The target was an EfeO-type cupredoxin-like domain-containing protein from Lactobacillales, possibly represented here by a single domain. Its binding site lay mostly on loops, with neighbouring strands at the edges, and the binder was a 118-residue nanobody.

Target sequence: MNENKQTVNVTVAGGYQPSVIKLKQGVPAEINFKRINDQGCLDVVHSNELGFSEELPVNVTKTVQVPTDQAGEFGFSCGMDMFKGKVEVI

Starting nanobody: EVQLQASGGGLVQPGGSLRLSCAASGIIISSYFMSWYRQAPGKQREVVATIDIDGELFYQDSVEGRFTISRDMAKNTVYLQMNSLKPEDTAVYFCNAVDVSPSGTQYWGQGTQVTVSS

Folding the sequences together gives this model.
């Protein structure tokens, strides 16, 4: 059994890369967001479904905890909801 | 040098279709985060569709179901298929490439005008 958490690094630069994050159900998970340019409304990332909201200063890594107890697809987006990403828990 | 050549705009009636092309040189599009943006008169430029390096697609809510972003790796070209066009889609359309590793450098194409009018 894997006791370590799932860690995914997402680069924020004109969008989210990767835009789709696949996680295993029941294994603790986190996302490290790192914004590397000042493009657009990408200074905030948030998700009502996943329960996080973070400011993303350029070149500062911000970490959010991601619930994995329920399988499904859960969206996240920039502060103006123009740039989108998704978490898939399976 | 990096160039993104956008084309395919034009004048079309409501309900019509257009296909925009963004031919890239100086980069390999499969290694870049590719997007279409648009800017209507008096408005800020806004993202319309994105395709990430892994091929995952996202759309602005107002165009989802009507627009499709795609890539042709052999032609190093990104497309935007626009169906069921509305007057609200009238704008200059731009393609954009972002180097997500490590620089965050952006490349912009010239705009191509799309006008939807009866």
């Amino acid at each position: 059994m894997n006791e370590n958490k799932q860690t995914v690094n997402v680069t924020v630069a004109g969008g989210y890369q990767p835009s789709v994050i696949k996680l295993k159900q029941g294994v603790p998970a986190e996302i490290n967001f790192k914004r590397i340019n000042d493009q657009g409304c990408l200074d905030v990332v948030h998700s009502n479904e996943l329960g996080f909201s973070e400011e993303l200063p350029v070149n500062v890594t911000k970490t959010v905890q991601v619930p994995t107890d329920q399988a499904g697809e859960f969206g996240f987006s920039c502060g103006m909801d123009m740039f989108k990403g998704k978490v898939e828990v399976i | 040098e990096v160039q993104l050549q956008a084309s395919g705009g034009g004048l079309v009636q409501p309900g019509g279709s257009l296909r925009l092309s963004c031919a890239a040189s100086g980069i390999i599009i499969s290694s870049y985060f590719m997007s279409w943006y648009r800017q209507a008169p008096g408005k800020q430029r806004e993202v319309v569709a994105t395709i990430d390096i892994d091929g995952e697609l996202f759309y602005q809510d107002s165009v989802e179901g009507r627009f499709t972003i795609s890539r042709d790796m052999a032609k190093n070209t990104v497309y935007l298929q626009m169906n069921s066009l509305k007057p609200e889609d009238t704008a200059v359309y731009f393609c954009n490439a972002v180097d997500v590793s490590p620089s965050g450098t952006q490349y912009w194409g010239q705009g191509t005008q799309v006008t939807v009018s009866s």

All structures and outcomes described here were computed, and none was measured in an experiment. Residues are numbered sequentially along each chain, without an antibody numbering scheme.

At the start, the nanobody's CDR1 lay against target G14 and G15, CDR2 ran past Q17, S19, V20 and K84, and CDR3 reached A13, Q17, N37 and Q39. The framework also touched Q39 and K84 and covered target M82 and F83. Each variant was built on the working design, the best so far, and compared with it. All substitutions were in the nanobody.

D52N+E56D, both in CDR2, scored far below the starting design. D52 had hydrogen-bonded to target S19, including its backbone, while E56 rested on V20. The variant could not be placed reliably on the target. Asparagine trades a charged acceptor for a neutral amide, and aspartate has less reach than glutamate, so either could have been responsible.

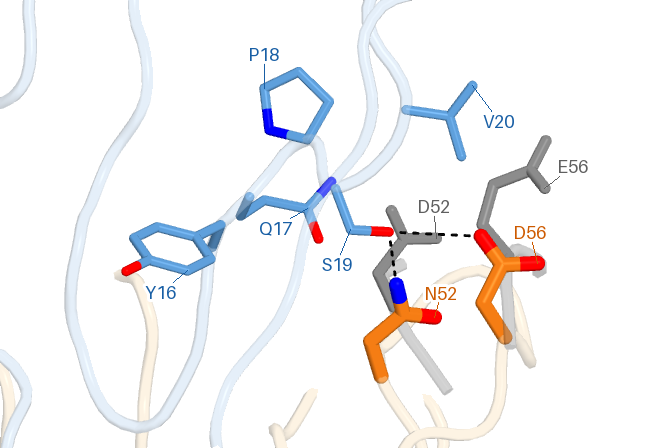
D52N+E56D near target Q17, S19 and V20, with old side chains in gray, new ones in orange and target residues in blue. Only one of the repeated predictions is pictured each time, with dashes for its possible hydrogen bonds; the text goes by what most predictions agree on, which may be fewer bonds.

F33S+Q106N was predicted to diminish binding sharply, and no dependable complex emerged. The ring of F33 in CDR1 had covered target G14 and G15, and Q106 in CDR3 had hydrogen-bonded to Q39. Glycines leave backbone exposed for a large side chain to lie on, a role that serine would probably fill poorly.

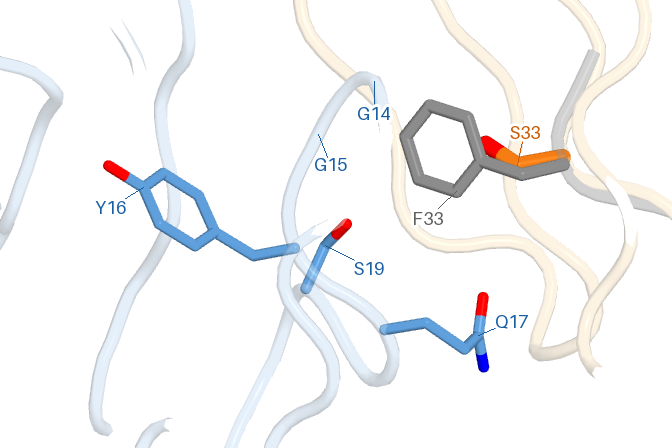
F33S near target G14 and G15, with the variant laid onto the earlier design's pose.

With I53L+L57P+F58D in CDR2, predicted affinity decreased. L53 preserved the contacts with target Q17, and position 57 had no stable contact before or after. F58 had spread across target S19, V20 and K84 through K86, whereas D58 engaged only K84, by packing and a backbone hydrogen bond. CDR3 gained backbone hydrogen bonds, but framework Y37 and E46 lost contacts with target Q39, F83 and M82. The losses may have outweighed the gains.

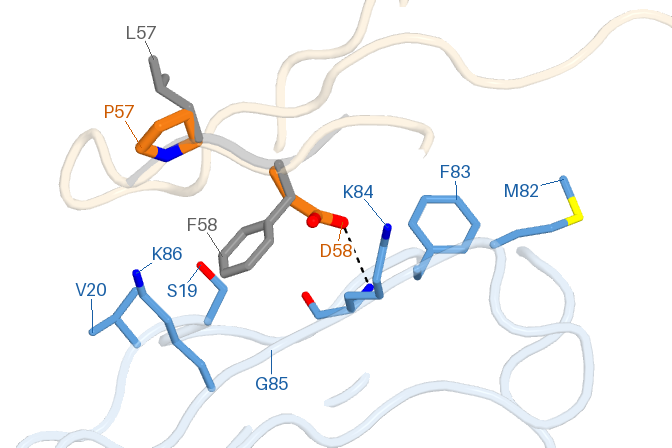
F58D and L57P near target S19, V20 and K84 through K86.

F33L+F58D scored above the starting design and became the working design. This time D58 also formed a salt bridge with target K84, and L33 kept a nonpolar contact with G15. Pairing with the lysine plausibly compensated for the missing rings, for Y37's lost contact with target F83 and for Q106's lost hydrogen bond to Q39. Neither substitution was tested alone.

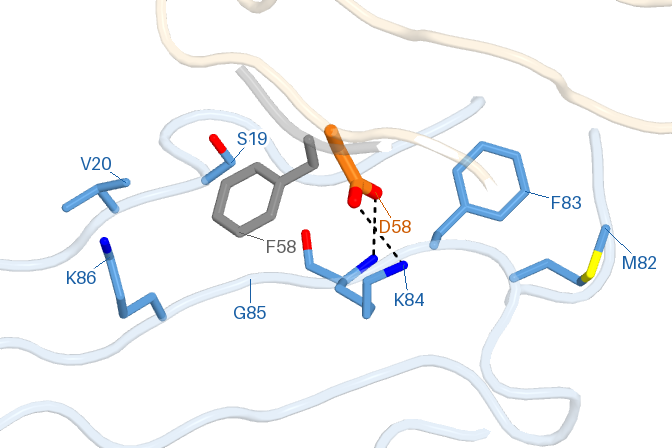
F58D near target S19, V20 and K84.

Predicted affinity decreased steeply with I53F+P102S, which left the binding orientation uncertain. I53 had packed against target Q17 and hydrogen-bonded to it through its own backbone, while P102 in CDR3 only grazed I36. A phenyl ring might have crowded Q17, or removing proline might have loosened the loop.

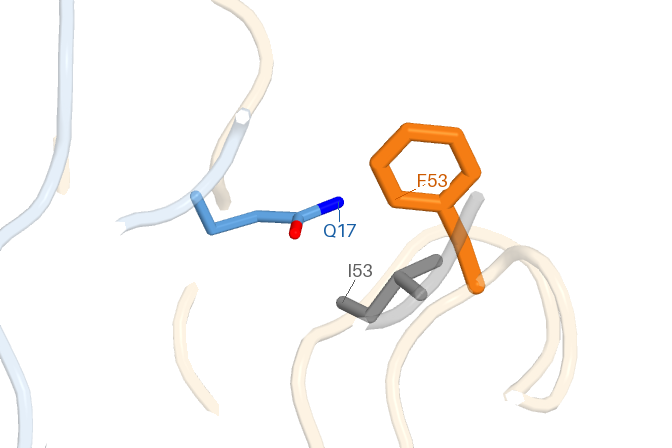
I53F beside target Q17.

D52H+D54V scored well below the working design and yielded no trustworthy model of the complex. These CDR2 aspartates had hydrogen-bonded to target S19 and Q17, respectively. Histidine is bulkier and usually neutral, and valine's side chain cannot hydrogen-bond, so the pair probably disrupted this polar patch.

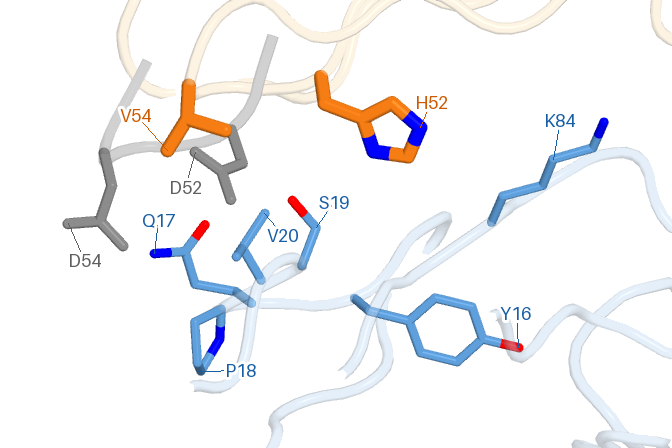
D52H+D54V near target Q17 and S19.

The CDR3 combination N96Q+D99F+V100I was predicted to diminish binding greatly. In the working design, N96 hydrogen-bonded to target Q39, D99 brushed I36 and V100 packed against Q17. All three replacements were larger, which suggested limited room, but without a settled pose the cause could not be located.

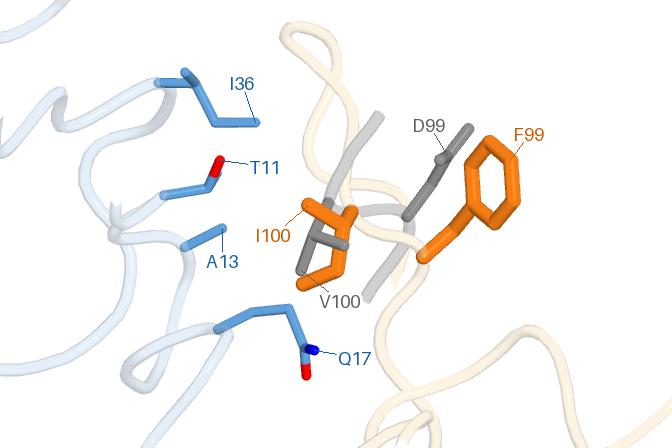
V100I and D99F near target A13, Q17 and I36.

For D52E+N96R, predicted affinity again decreased heavily, and the interface was unresolved. Glutamate kept the charge at position 52 but would have carried it farther out, perhaps overshooting target S19. Arginine likewise put a long, charged chain where a short amide had met target Q39.

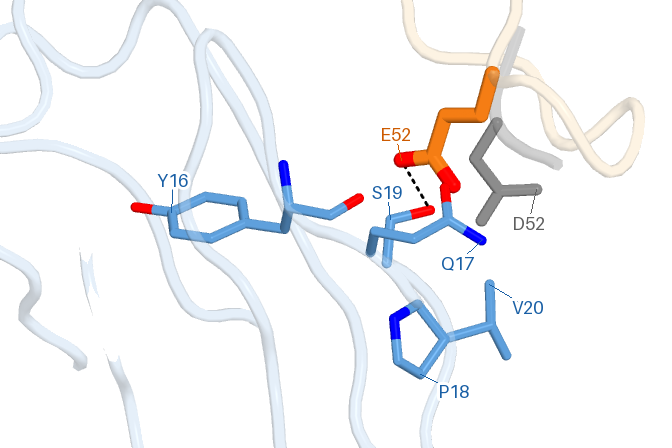
D52E near target Q17, P18 and S19.

I53L+L57P+P102E was predicted to boost binding and was carried forward. L53 held target Q17 as isoleucine had, P57 made no lasting contact and E102 only skimmed I36. D54 even lost its hydrogen bond to Q17, so the contacts did not explain the gain. I53L and L57P had earlier appeared in a lower-scoring variant, which suggested that their effect depended on the accompanying residues.

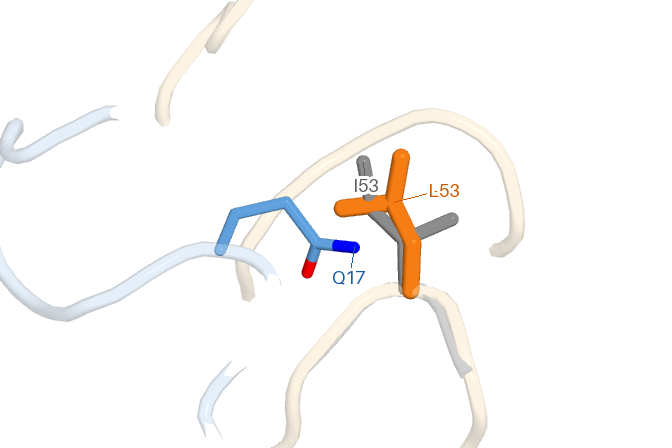
I53L beside target Q17.

D52V+G104I scored far below the new working design, with no convincing placement on the target. Valine removed the carboxylate that had faced target S19. In CDR3, G104 had hydrogen-bonded through its backbone to target N37, and a branched side chain may have obstructed that close approach.

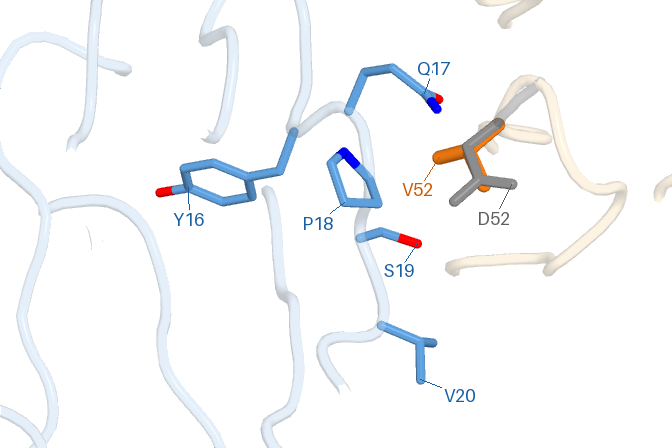
D52V near target S19, with the variant laid onto the earlier design's pose.

A large decrease in predicted affinity followed G104A+Q106E, whose complex was also poorly defined. Even a methyl group can exclude backbone shapes open to glycine, possibly including the one that reached target N37. Glutamate, meanwhile, introduced a charge where Q106 had rested against target Q39, and the two effects could not be separated.

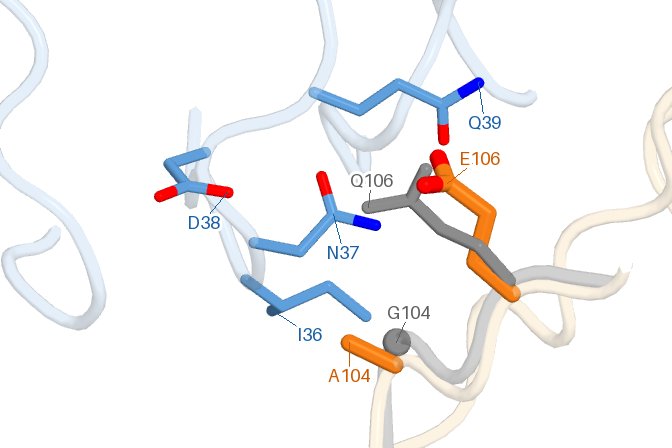
G104A+Q106E near target N37, D38 and Q39, with the variant laid onto the earlier design's pose.

E56Y+V98R was predicted to diminish binding substantially. Y56 stayed on target V20 and added a hydrogen bond to K22, while R98 in CDR3 left A13 to pack on G14 and hydrogen-bond to Q39. The nanobody shifted, however, losing the D58 salt bridge to K84, the Y37 hydrogen bond to Q39 and the V47 contact with M82. The new contacts apparently cost more than they supplied.

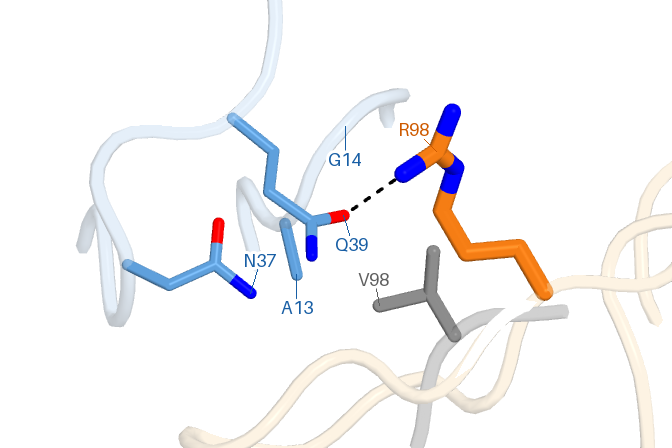
V98R near target A13, G14 and Q39.

D52Q+L53R+Q106M scored much below the working design and gave no reliable pose. It placed a longer, neutral residue opposite target S19, a positive charge beside Q17 and a nonpolar chain against Q39. Disturbing both CDR2 and CDR3 may have left too little of the original fit.

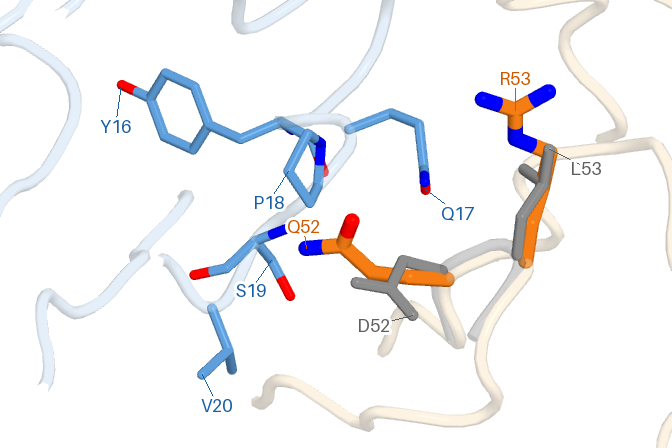
D52Q and L53R near target Q17 and S19, with the variant laid onto the earlier design's pose.

Predicted affinity decreased severely with D52Y+L53S+V100L, and the nanobody's position could not be established. Tyrosine was probably too large to reproduce the aspartate's hydrogen bonds with target S19. The other substitutions altered residues that packed on target Q17, shrinking one and enlarging the other.

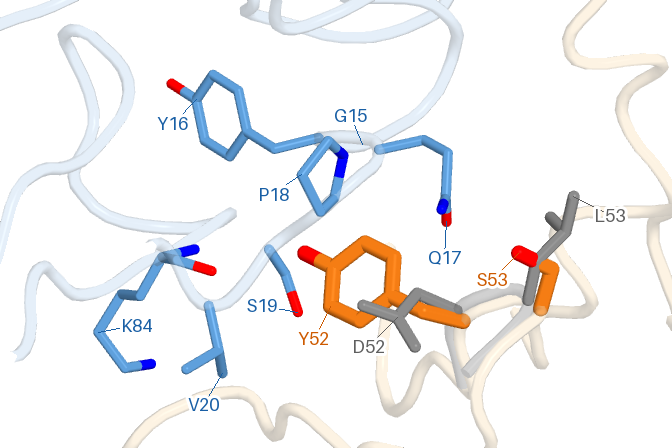
D52Y and L53S near target Q17 and S19, with the variant laid onto the earlier design's pose.

L53F+D58E+S101N also scored far below the working design, without a credible complex. Phenylalanine beside target Q17 had now accompanied a steep decline twice, consistent with crowding. Glutamate could in principle still pair with target K84, but its extra length may have spoiled the backbone hydrogen bond made by D58. S101 in CDR3 had held no persistent contact.

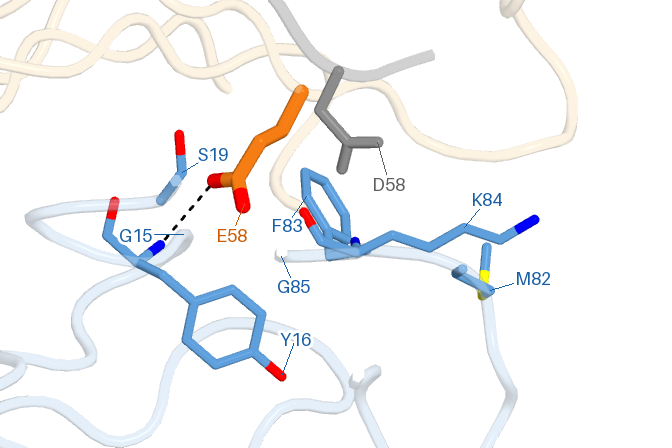
D58E near target F83, K84 and G85.

S103T+Q106S in CDR3 was predicted to boost binding and was retained. T103, like the serine before it, only lightly touched target I36. S106 formed a hydrogen bond with target Q39, against which Q106 had merely packed. A short hydroxyl side chain may have suited that distance, although threonine could also have helped by restraining the loop.

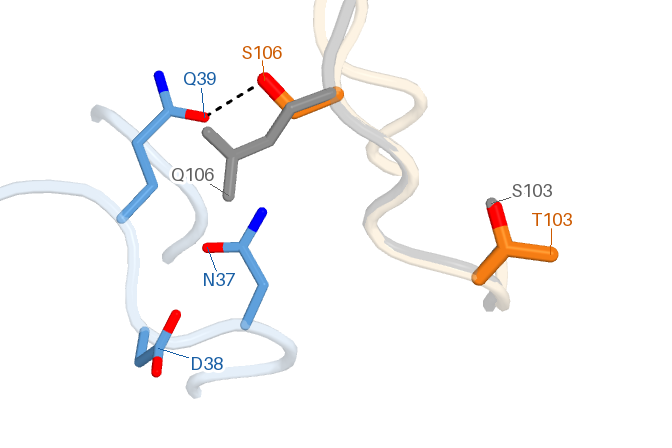
S103T+Q106S near target N37, D38 and Q39.

This variant was the best overall. It carried F33L, I53L, L57P, F58D, P102E, S103T and Q106S, had a confidently modelled interface and scored far above the starting design.

Final nanobody: EVQLQASGGGLVQPGGSLRLSCAASGIIISSYLMSWYRQAPGKQREVVATIDLDGEPDYQDSVEGRFTISRDMAKNTVYLQMNSLKPEDTAVYFCNAVDVSETGTSYWGQGTQVTVSS

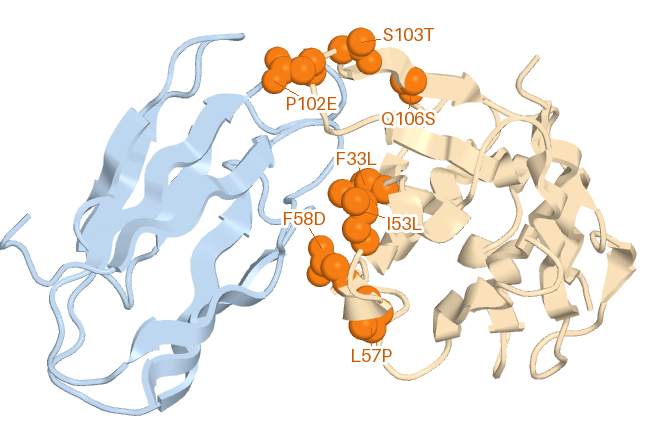
The whole final complex, with the target in pale blue, the nanobody in pale orange and side chains that differ from the start as orange spheres.

For this target, the predictions favored short polar side chains at the hydrogen-bonding sites. Nanobody D52 met target S19, and every variant that replaced it fared far worse, though always with other substitutions present. Target K84 was held by the acidic D58 and D61 and by the backbone of Y59. Target Q39 was served by Y37, N96 and S106, while glycine at nanobody position 104 offered its backbone to N37.

Around these sites, the predictions favored moderately sized aliphatic residues: nanobody L33 on target G15, L53 and V100 on Q17, V98 on A13, and V47 on M82 and F83. They argued against an aromatic ring at position 53, any side chain at 104, longer residues at 52 and 96, and new contacts that displaced the nanobody from K84 and M82. Because substitutions were always combined, these preferences remained inferences from the pattern across variants.